# Minibinder mutations against a CopC domain-containing protein

The target is a CopC domain-containing protein.

Target sequence: MGVKSFIAMAILAVAPQMVWAHAHFVASTPAPGAVVERTPDKLTLRVTEGLEPIYSKLVLLDAAGQTVSTGVSSLVPGDDKTLALPIDRQLAPGVYTARWQVLSKDGHKTQGSWSFTVRP

Starting binder: GPPTGAERRAARKLRRGILEMREAAASGKFSRDELLAFFLRVLEEVEDPAHLRKVARVSREILQ

Co-folded model of the target and the binder:
Amino acid sequence: MGVKSFIAMAILAVAPQMVWAHAHFVASTPAPGAVVERTPDKLTLRVTEGLEPIYSKLVLLDAAGQTVSTGVSSLVPGDDKTLALPIDRQLAPGVYTARWQVLSKDGHKTQGSWSFTVRP
Amino acid sequence: GPPTGAERRAARKLRRGILEMREAAASGKFSRDELLAFFLRVLEEVEDPAHLRKVARVSREILQ
Repeated sequence: MGVKSFIAMAILAVAPQMVWAHAHFVASTPAPGAVVERTPDKLTLRVTEGLEPIYSKLVLLDAAGQTVSTGVSSLVPGDDKTLALPIDRQLAPGVYTARWQVLSKDGHKTQGSWSFTVRP
Repeated sequence: GPPTGAERRAARKLRRGILEMREAAASGKFSRDELLAFFLRVLEEVEDPAHLRKVARVSREILQ
């Protein structure tokens, strides 16, 4: 059983010997599709694999697709599977997209995004 | 088996990228943030996982 078809294998079969090297989304705060009442103080993204800090980042986009000024994302100390992005300003109400790109320590690039809403 | 043409091109790209990283660092002309931005450009160009691991390792060696 090979690693190359892991999503299909995870759905159709489980292989005990090989672990997937690609970092995939596990969880985030705010959760995908969440509606938050107030600006969160940070975003977090947890993935399945340990990450290289140099390439791994998380950025925030507004509804127009423009980058929102934030702090700089970094790995949580002691947890190389979690990126945190500090939000050091109020976010206007609206839909936001968190976009991420990461490099796993096993050498695989992965990217994705999720959205959340700040309630008026 | 012997490397394909694509594998040879990838190896040359890796060698060039690593050389450029080391030369930039050794020059003394760039801040830590500028070196980081440059190393990210190298990582963008490399596709092979083993090569990505090596570039990331070299980046850590230079920046620590």

All structures and binding effects here are computed predictions that only experiments could confirm.

## Trial 1: P49→Y

Q: With the starting binder as parent, what does tyrosine do at position 49 in helix 3?

A: It is predicted to be strongly deleterious. P49 rests against target G107 and H108, whereas the variant cannot be placed reliably. A large ring probably does not fit so near the target's backbone.

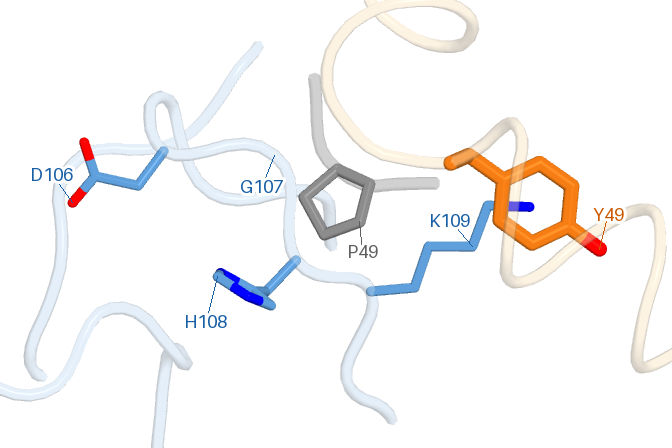
P49→Y overlaid on the parent's pose near target G107 and H108, with the old side chain gray, the new one orange and target residues blue. Only one of the repeated predictions is pictured each time, with dashes for its possible hydrogen bonds; some don't hold up in repeat predictions, and the text doesn't count them.

## Trial 2: S59→Y

Q: How does tyrosine compare with this helix 3 serine?

A: It ranks worse. S59 only grazes target I54, while Y59 packs against it, so added contact alone does not ensure a better prediction.

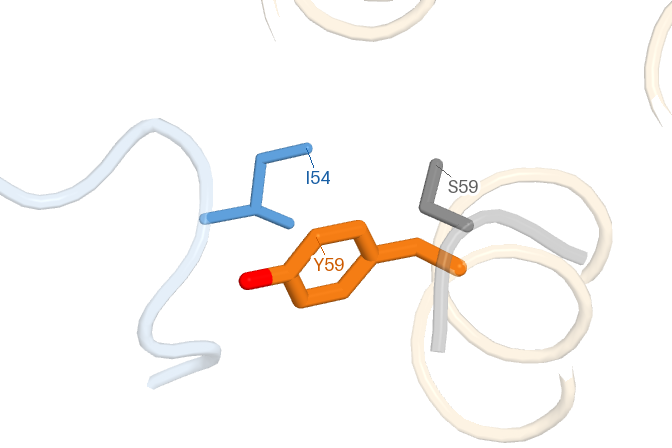
S59→Y beside target I54.

## Trial 3: A56→H

Q: What if this helix 3 alanine becomes histidine?

A: The variant is predicted to bind far more weakly. A56 sits against target E52, and histidine leaves no dependable binding geometry, suggesting that space here is tight.

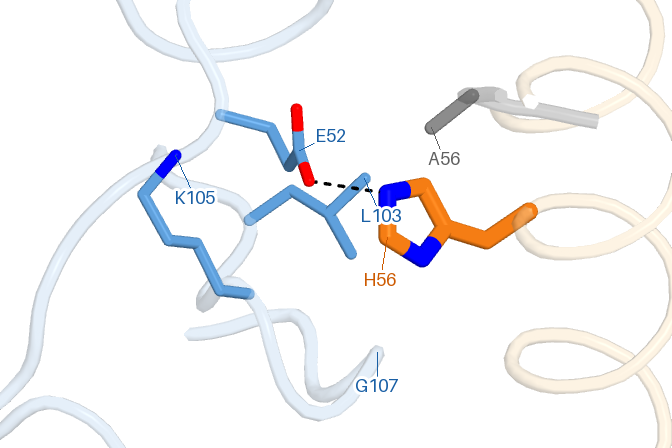
A56→H with target E52, L103, K105 and G107.

## Trial 4: F39→M/V46→Y/P49→I

Q: How do these mutations in helix 2, the following loop and helix 3 fare together?

A: They rank far worse. In the parent, F39 touches target I54, V46 makes a backbone hydrogen bond to target K109, and P49 meets target G107 and H108. The variant's placement is uncertain, and no single mutation can be blamed.

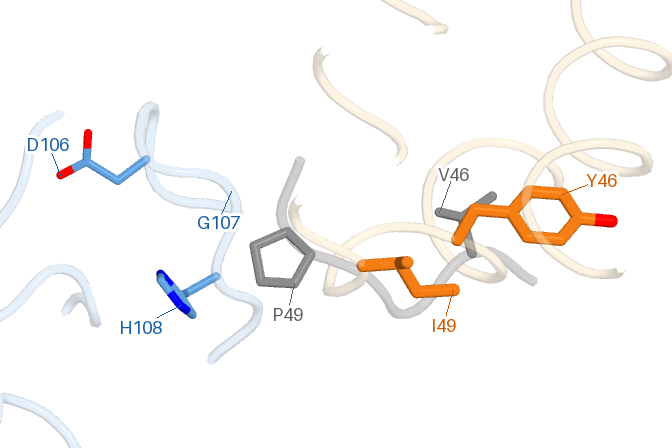
V46→Y/P49→I overlaid on the parent's pose near target D106, G107 and H108.

## Trial 5: L43→M

Q: What does a more flexible hydrophobic side chain do here in helix 2?

A: It is predicted to be neutral. Methionine preserves leucine's packing against target I54 and Y55 and its backbone hydrogen bond to target K109. Binder L36 and F39 leave target I54, while binder R60 adds packing against target E52.

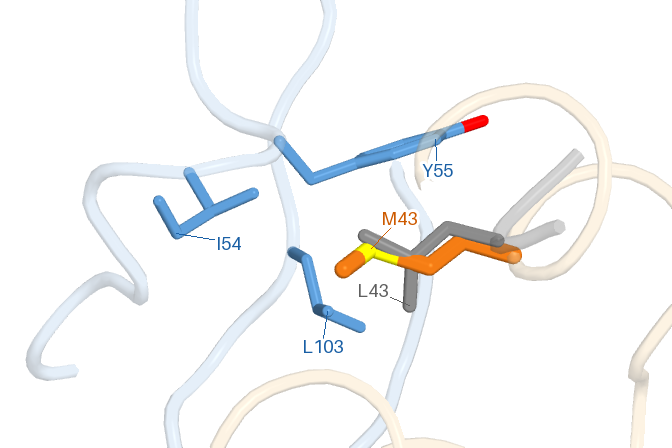
L43→M with target I54, Y55 and L103.

## Trial 6: R41→E

Q: What follows from reversing this charge in helix 2?

A: The ranking hardly moves, consistent with neither side chain making lasting contact with the target.

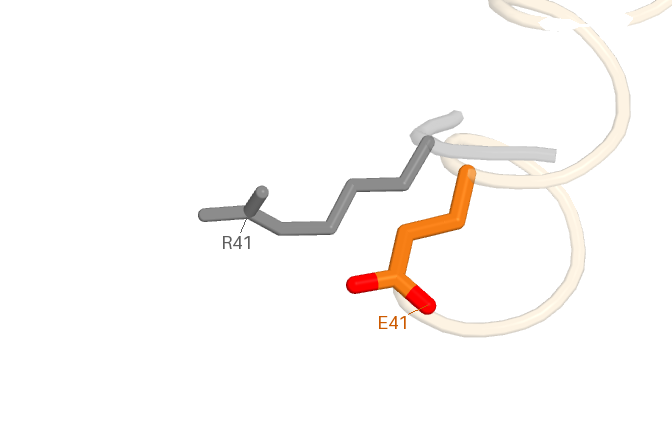
R41→E, with no target residue close enough to draw.

## Trial 7: E47→D

Q: What happens when this acidic loop residue is shortened?

A: Predicted binding stays about the same. E47 has no stable partner in the parent's interface, while D47 forms a salt bridge with target K109. The cost of removing water from the charges may offset their attraction.

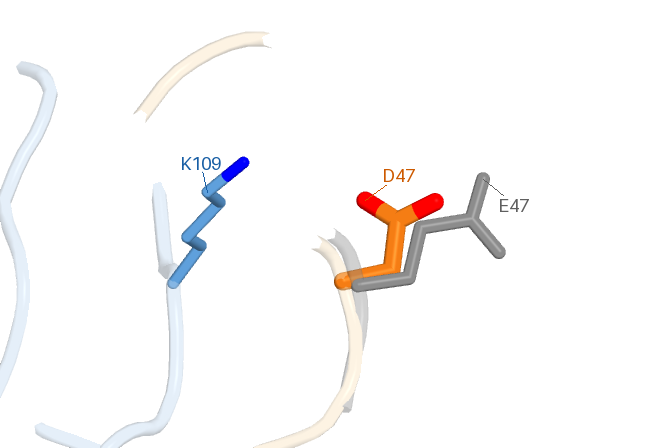
E47→D beside target K109.

## Trial 8: L40→K

Q: How does lysine fare in place of this helix 2 leucine?

A: It ranks about level with the parent. L40 touches target I54 and Y55; K40 keeps only the first, plausibly through its hydrocarbon stem. Binder E47 gains a salt bridge to target K109.

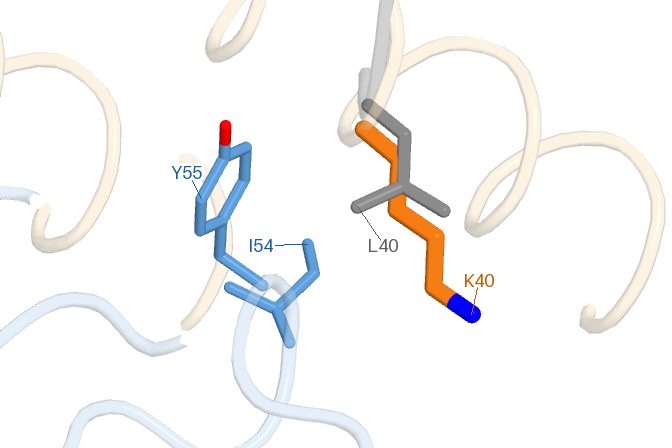
L40→K with target I54 and Y55.

## Trial 9: R53→K/A56→T/S59→Y

Q: What is the joint effect of these helix 3 mutations?

A: The variant underperforms in silico. K53 still touches target D106 but loses arginine's hydrogen bond to its backbone. T56 stays against target E52, and Y59 packs against target I54. S59→Y ranks worse alone, so the other mutations need not be responsible.

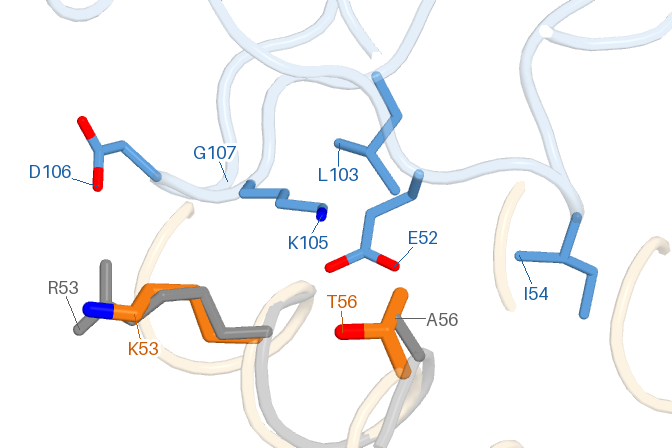
R53→K/A56→T near target E52, I54 and D106.

## Trial 10: E44→F

Q: What if an aromatic ring replaces this helix 2 glutamate?

A: The result is a much poorer predicted binder, with no reliable placement. E44 packs against and hydrogen-bonds to target Y55, and its backbone bonds to target K109. Phenylalanine cannot make the side-chain hydrogen bond, which may contribute.

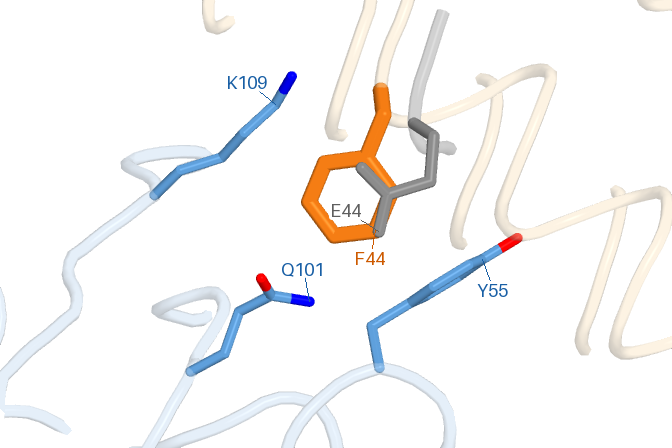
E44→F with target Y55, Q101 and K109.

## Trial 11: E44→V/P49→N/L52→D

Q: How does this combination across helices 2 and 3 rank?

A: It ranks far worse, and no convincing complex emerges. In the parent, E44 bonds to target Y55, P49 meets target G107 and H108, and L52 lies against target L103, G107 and K109. Burying aspartate at 52 could be costly, but that mutation is not tested alone.

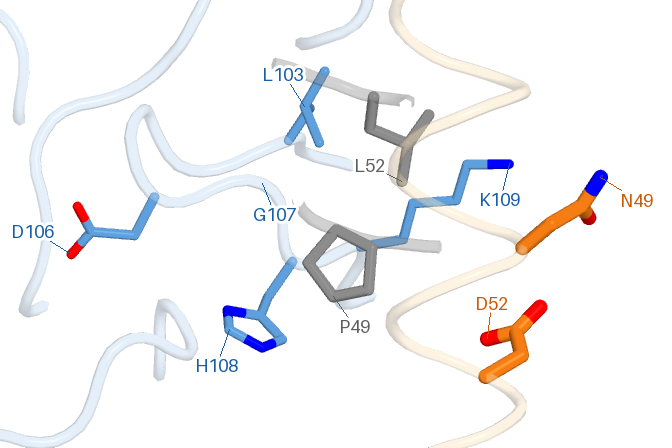
P49→N/L52→D overlaid on the parent's pose near target L103, G107, H108 and K109.

## Trial 12: R60→S

Q: What comes of trading this helix 3 arginine for serine?

A: The trade is predicted to be neutral. R60's salt bridge with target E52 disappears and serine makes no steady replacement, so that ion pair seems dispensable.

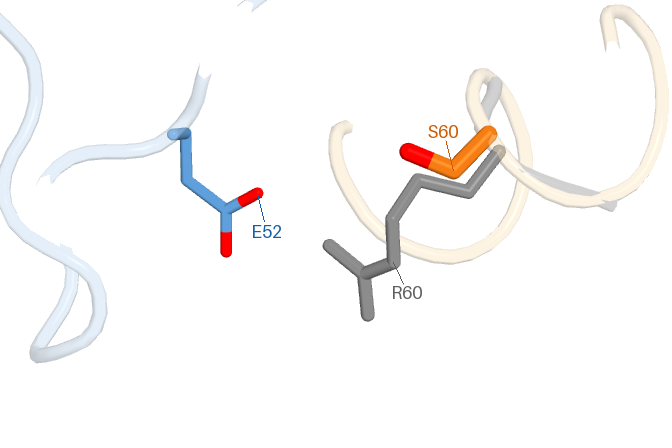
R60→S with target E52.

## Trial 13: A56→K

Q: How does a positive charge fare at position 56 in helix 3?

A: Lysine is predicted to be highly deleterious. Although A56 touches the acidic target E52, the variant finds no trustworthy bound arrangement. As with histidine, size is the likely problem.

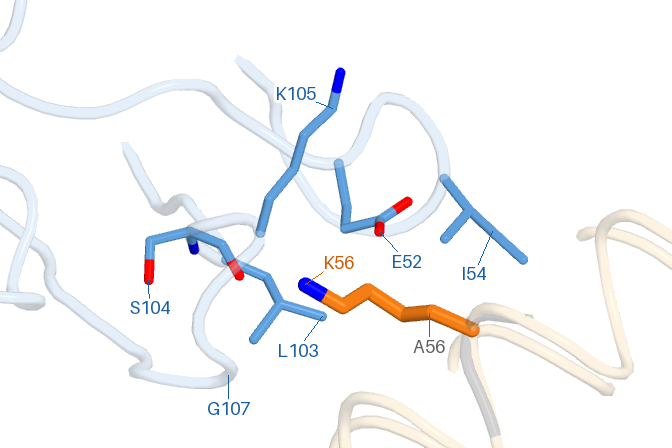
A56→K overlaid on the parent's pose near target E52, I54 and L103.

## Trial 14: R53→L

Q: What if this helix 3 arginine becomes hydrophobic?

A: The variant ranks about the same. Arginine's contacts with target D106 give way to leucine packing against target E52, K105 and G107, perhaps in compensation. Target I54 also exchanges binder L36 and F39 for S59 and R60.

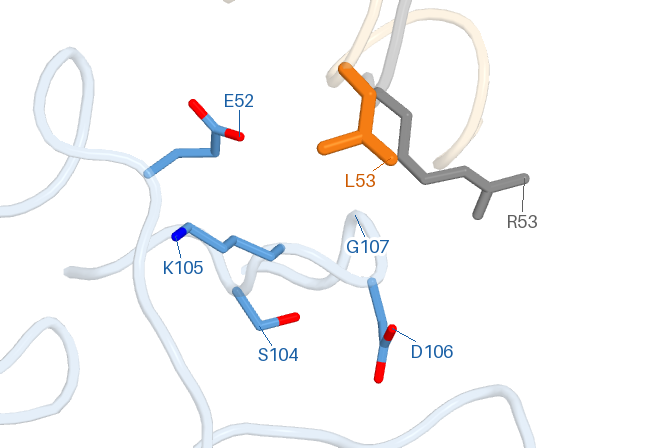
R53→L with target E52, K105, D106 and G107.

## Trial 15: P49→H

Q: How does histidine compare with the helix 3 proline?

A: It underperforms severely in silico. P49's fit against target G107 and H108 gives way to an uncertain complex, as in every variant replacing it. Proline's compactness or rigidity may be needed.

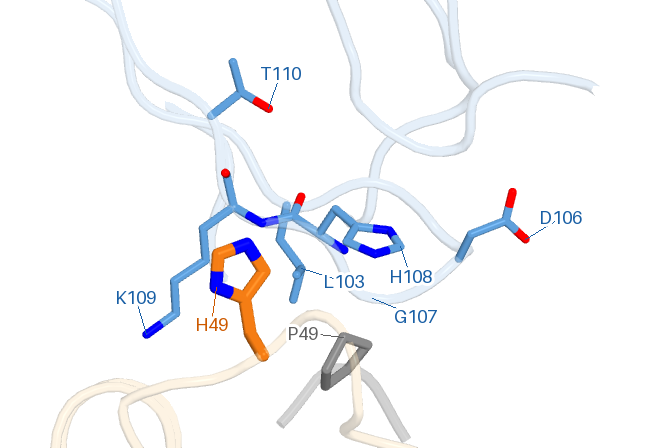
P49→H overlaid on the parent's pose near target G107 and H108.

## Trial 16: L43→H

Q: The parent is still the starting binder; what does histidine do at position 43 in helix 2?

A: The variant is predicted to bind more tightly and becomes the parent. Packing at 43 shifts from target I54 and Y55 to target Y55 and K109, keeping the backbone hydrogen bond. Binder L36, F39 and L40 release target I54, while binder A56 and S59 meet target Y55, the serine with a hydrogen bond. The flat, polar ring may favor this arrangement in a way leucine and methionine do not.

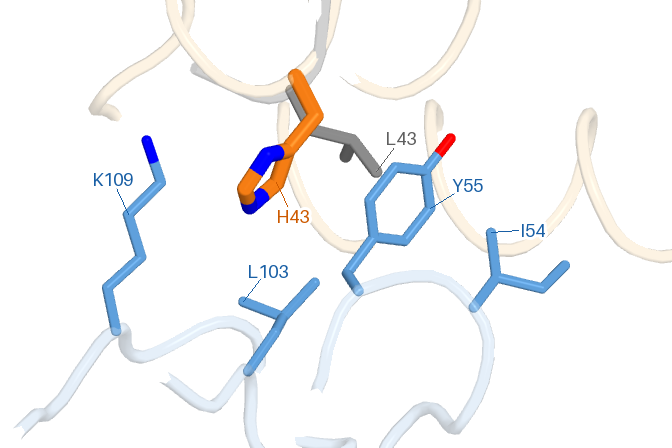
L43→H with target I54, Y55, L103 and K109.

## Trial 17: V55→L

Q: With H43 in place, what does lengthening this helix 3 side chain do?

A: It is predicted to be beneficial and is carried forward. Binder L55, like valine, touches target Y55, and its longer reach may fit the ring better. Binder L63 gains contact with target I54, while H43 stops packing against target K109.

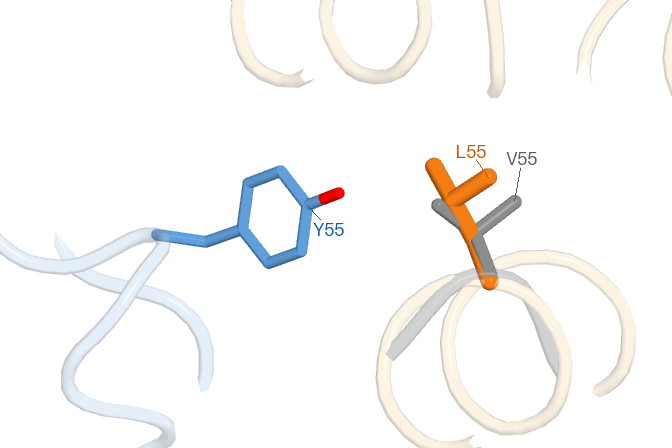
Binder V55→L beside target Y55.

## Trial 18: L14→F/G17→A/L19→R

Q: How do these helix 1 mutations affect the parent carrying H43 and L55?

A: The variant outperforms it in silico, and all three are kept. None of these positions steadily touches the target before or after. Binder H43 regains packing against target K109, while binder F39 and A56 leave target Y55. The contacts do not explain the gain; a steadier fold is possible, but no single mutation can be credited.

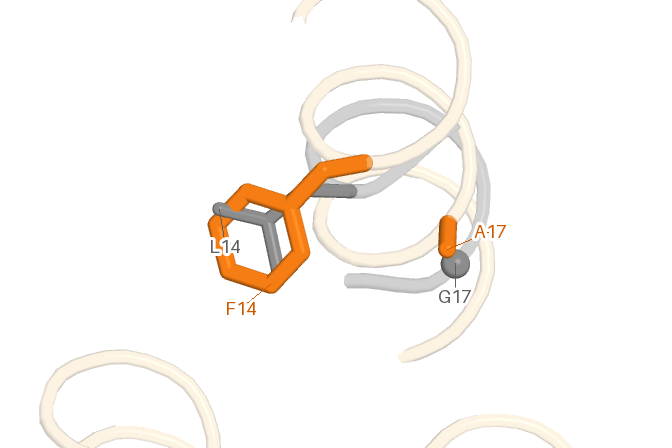
L14→F/G17→A, with no target residue close enough to draw.

## L14→F/G17→A/L19→R/L43→H/V55→L together

The best design overall carries these mutations and ranks far better than the start.

Final binder: GPPTGAERRAARKFRRAIREMREAAASGKFSRDELLAFFLRVHEEVEDPAHLRKLARVSREILQ

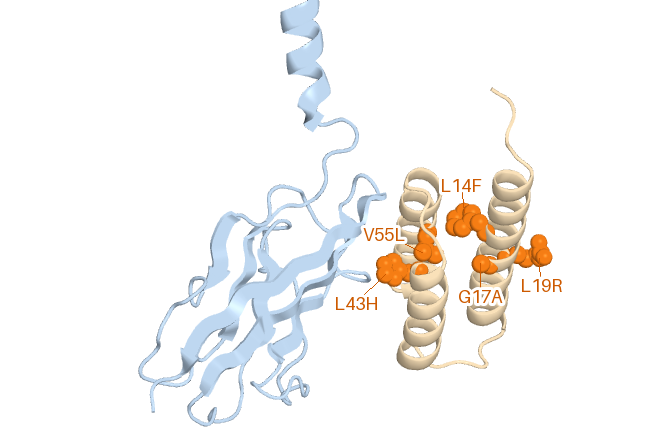
The final complex, with the target pale blue, the binder pale orange and side chains that differ from the start as orange spheres.

## What this target wants from a binder

The predictions favor surrounding target Y55 with binder L40, H43, L55 and S59. Histidine at 43 and leucine at 55 each improve on their parent, and the small serine at 59 supplies a hydrogen bond. Extensive packing against target I54 appears unnecessary.

Along target L103 and G107 to K109, the favored design places compact P49 and hydrophobic L52, with backbone hydrogen bonds from binder H43 and V46 to target K109. A small residue at binder position 56 suits the space beside target E52. Individual charged contacts from binder positions 47, 53 and 60 seem to matter less.

The predictions argue against replacing P49, putting bulky residues at 56 or tyrosine at 59. Phenylalanine at 44 is also strongly disfavored in the starting binder, although E44 is not among the final contacts.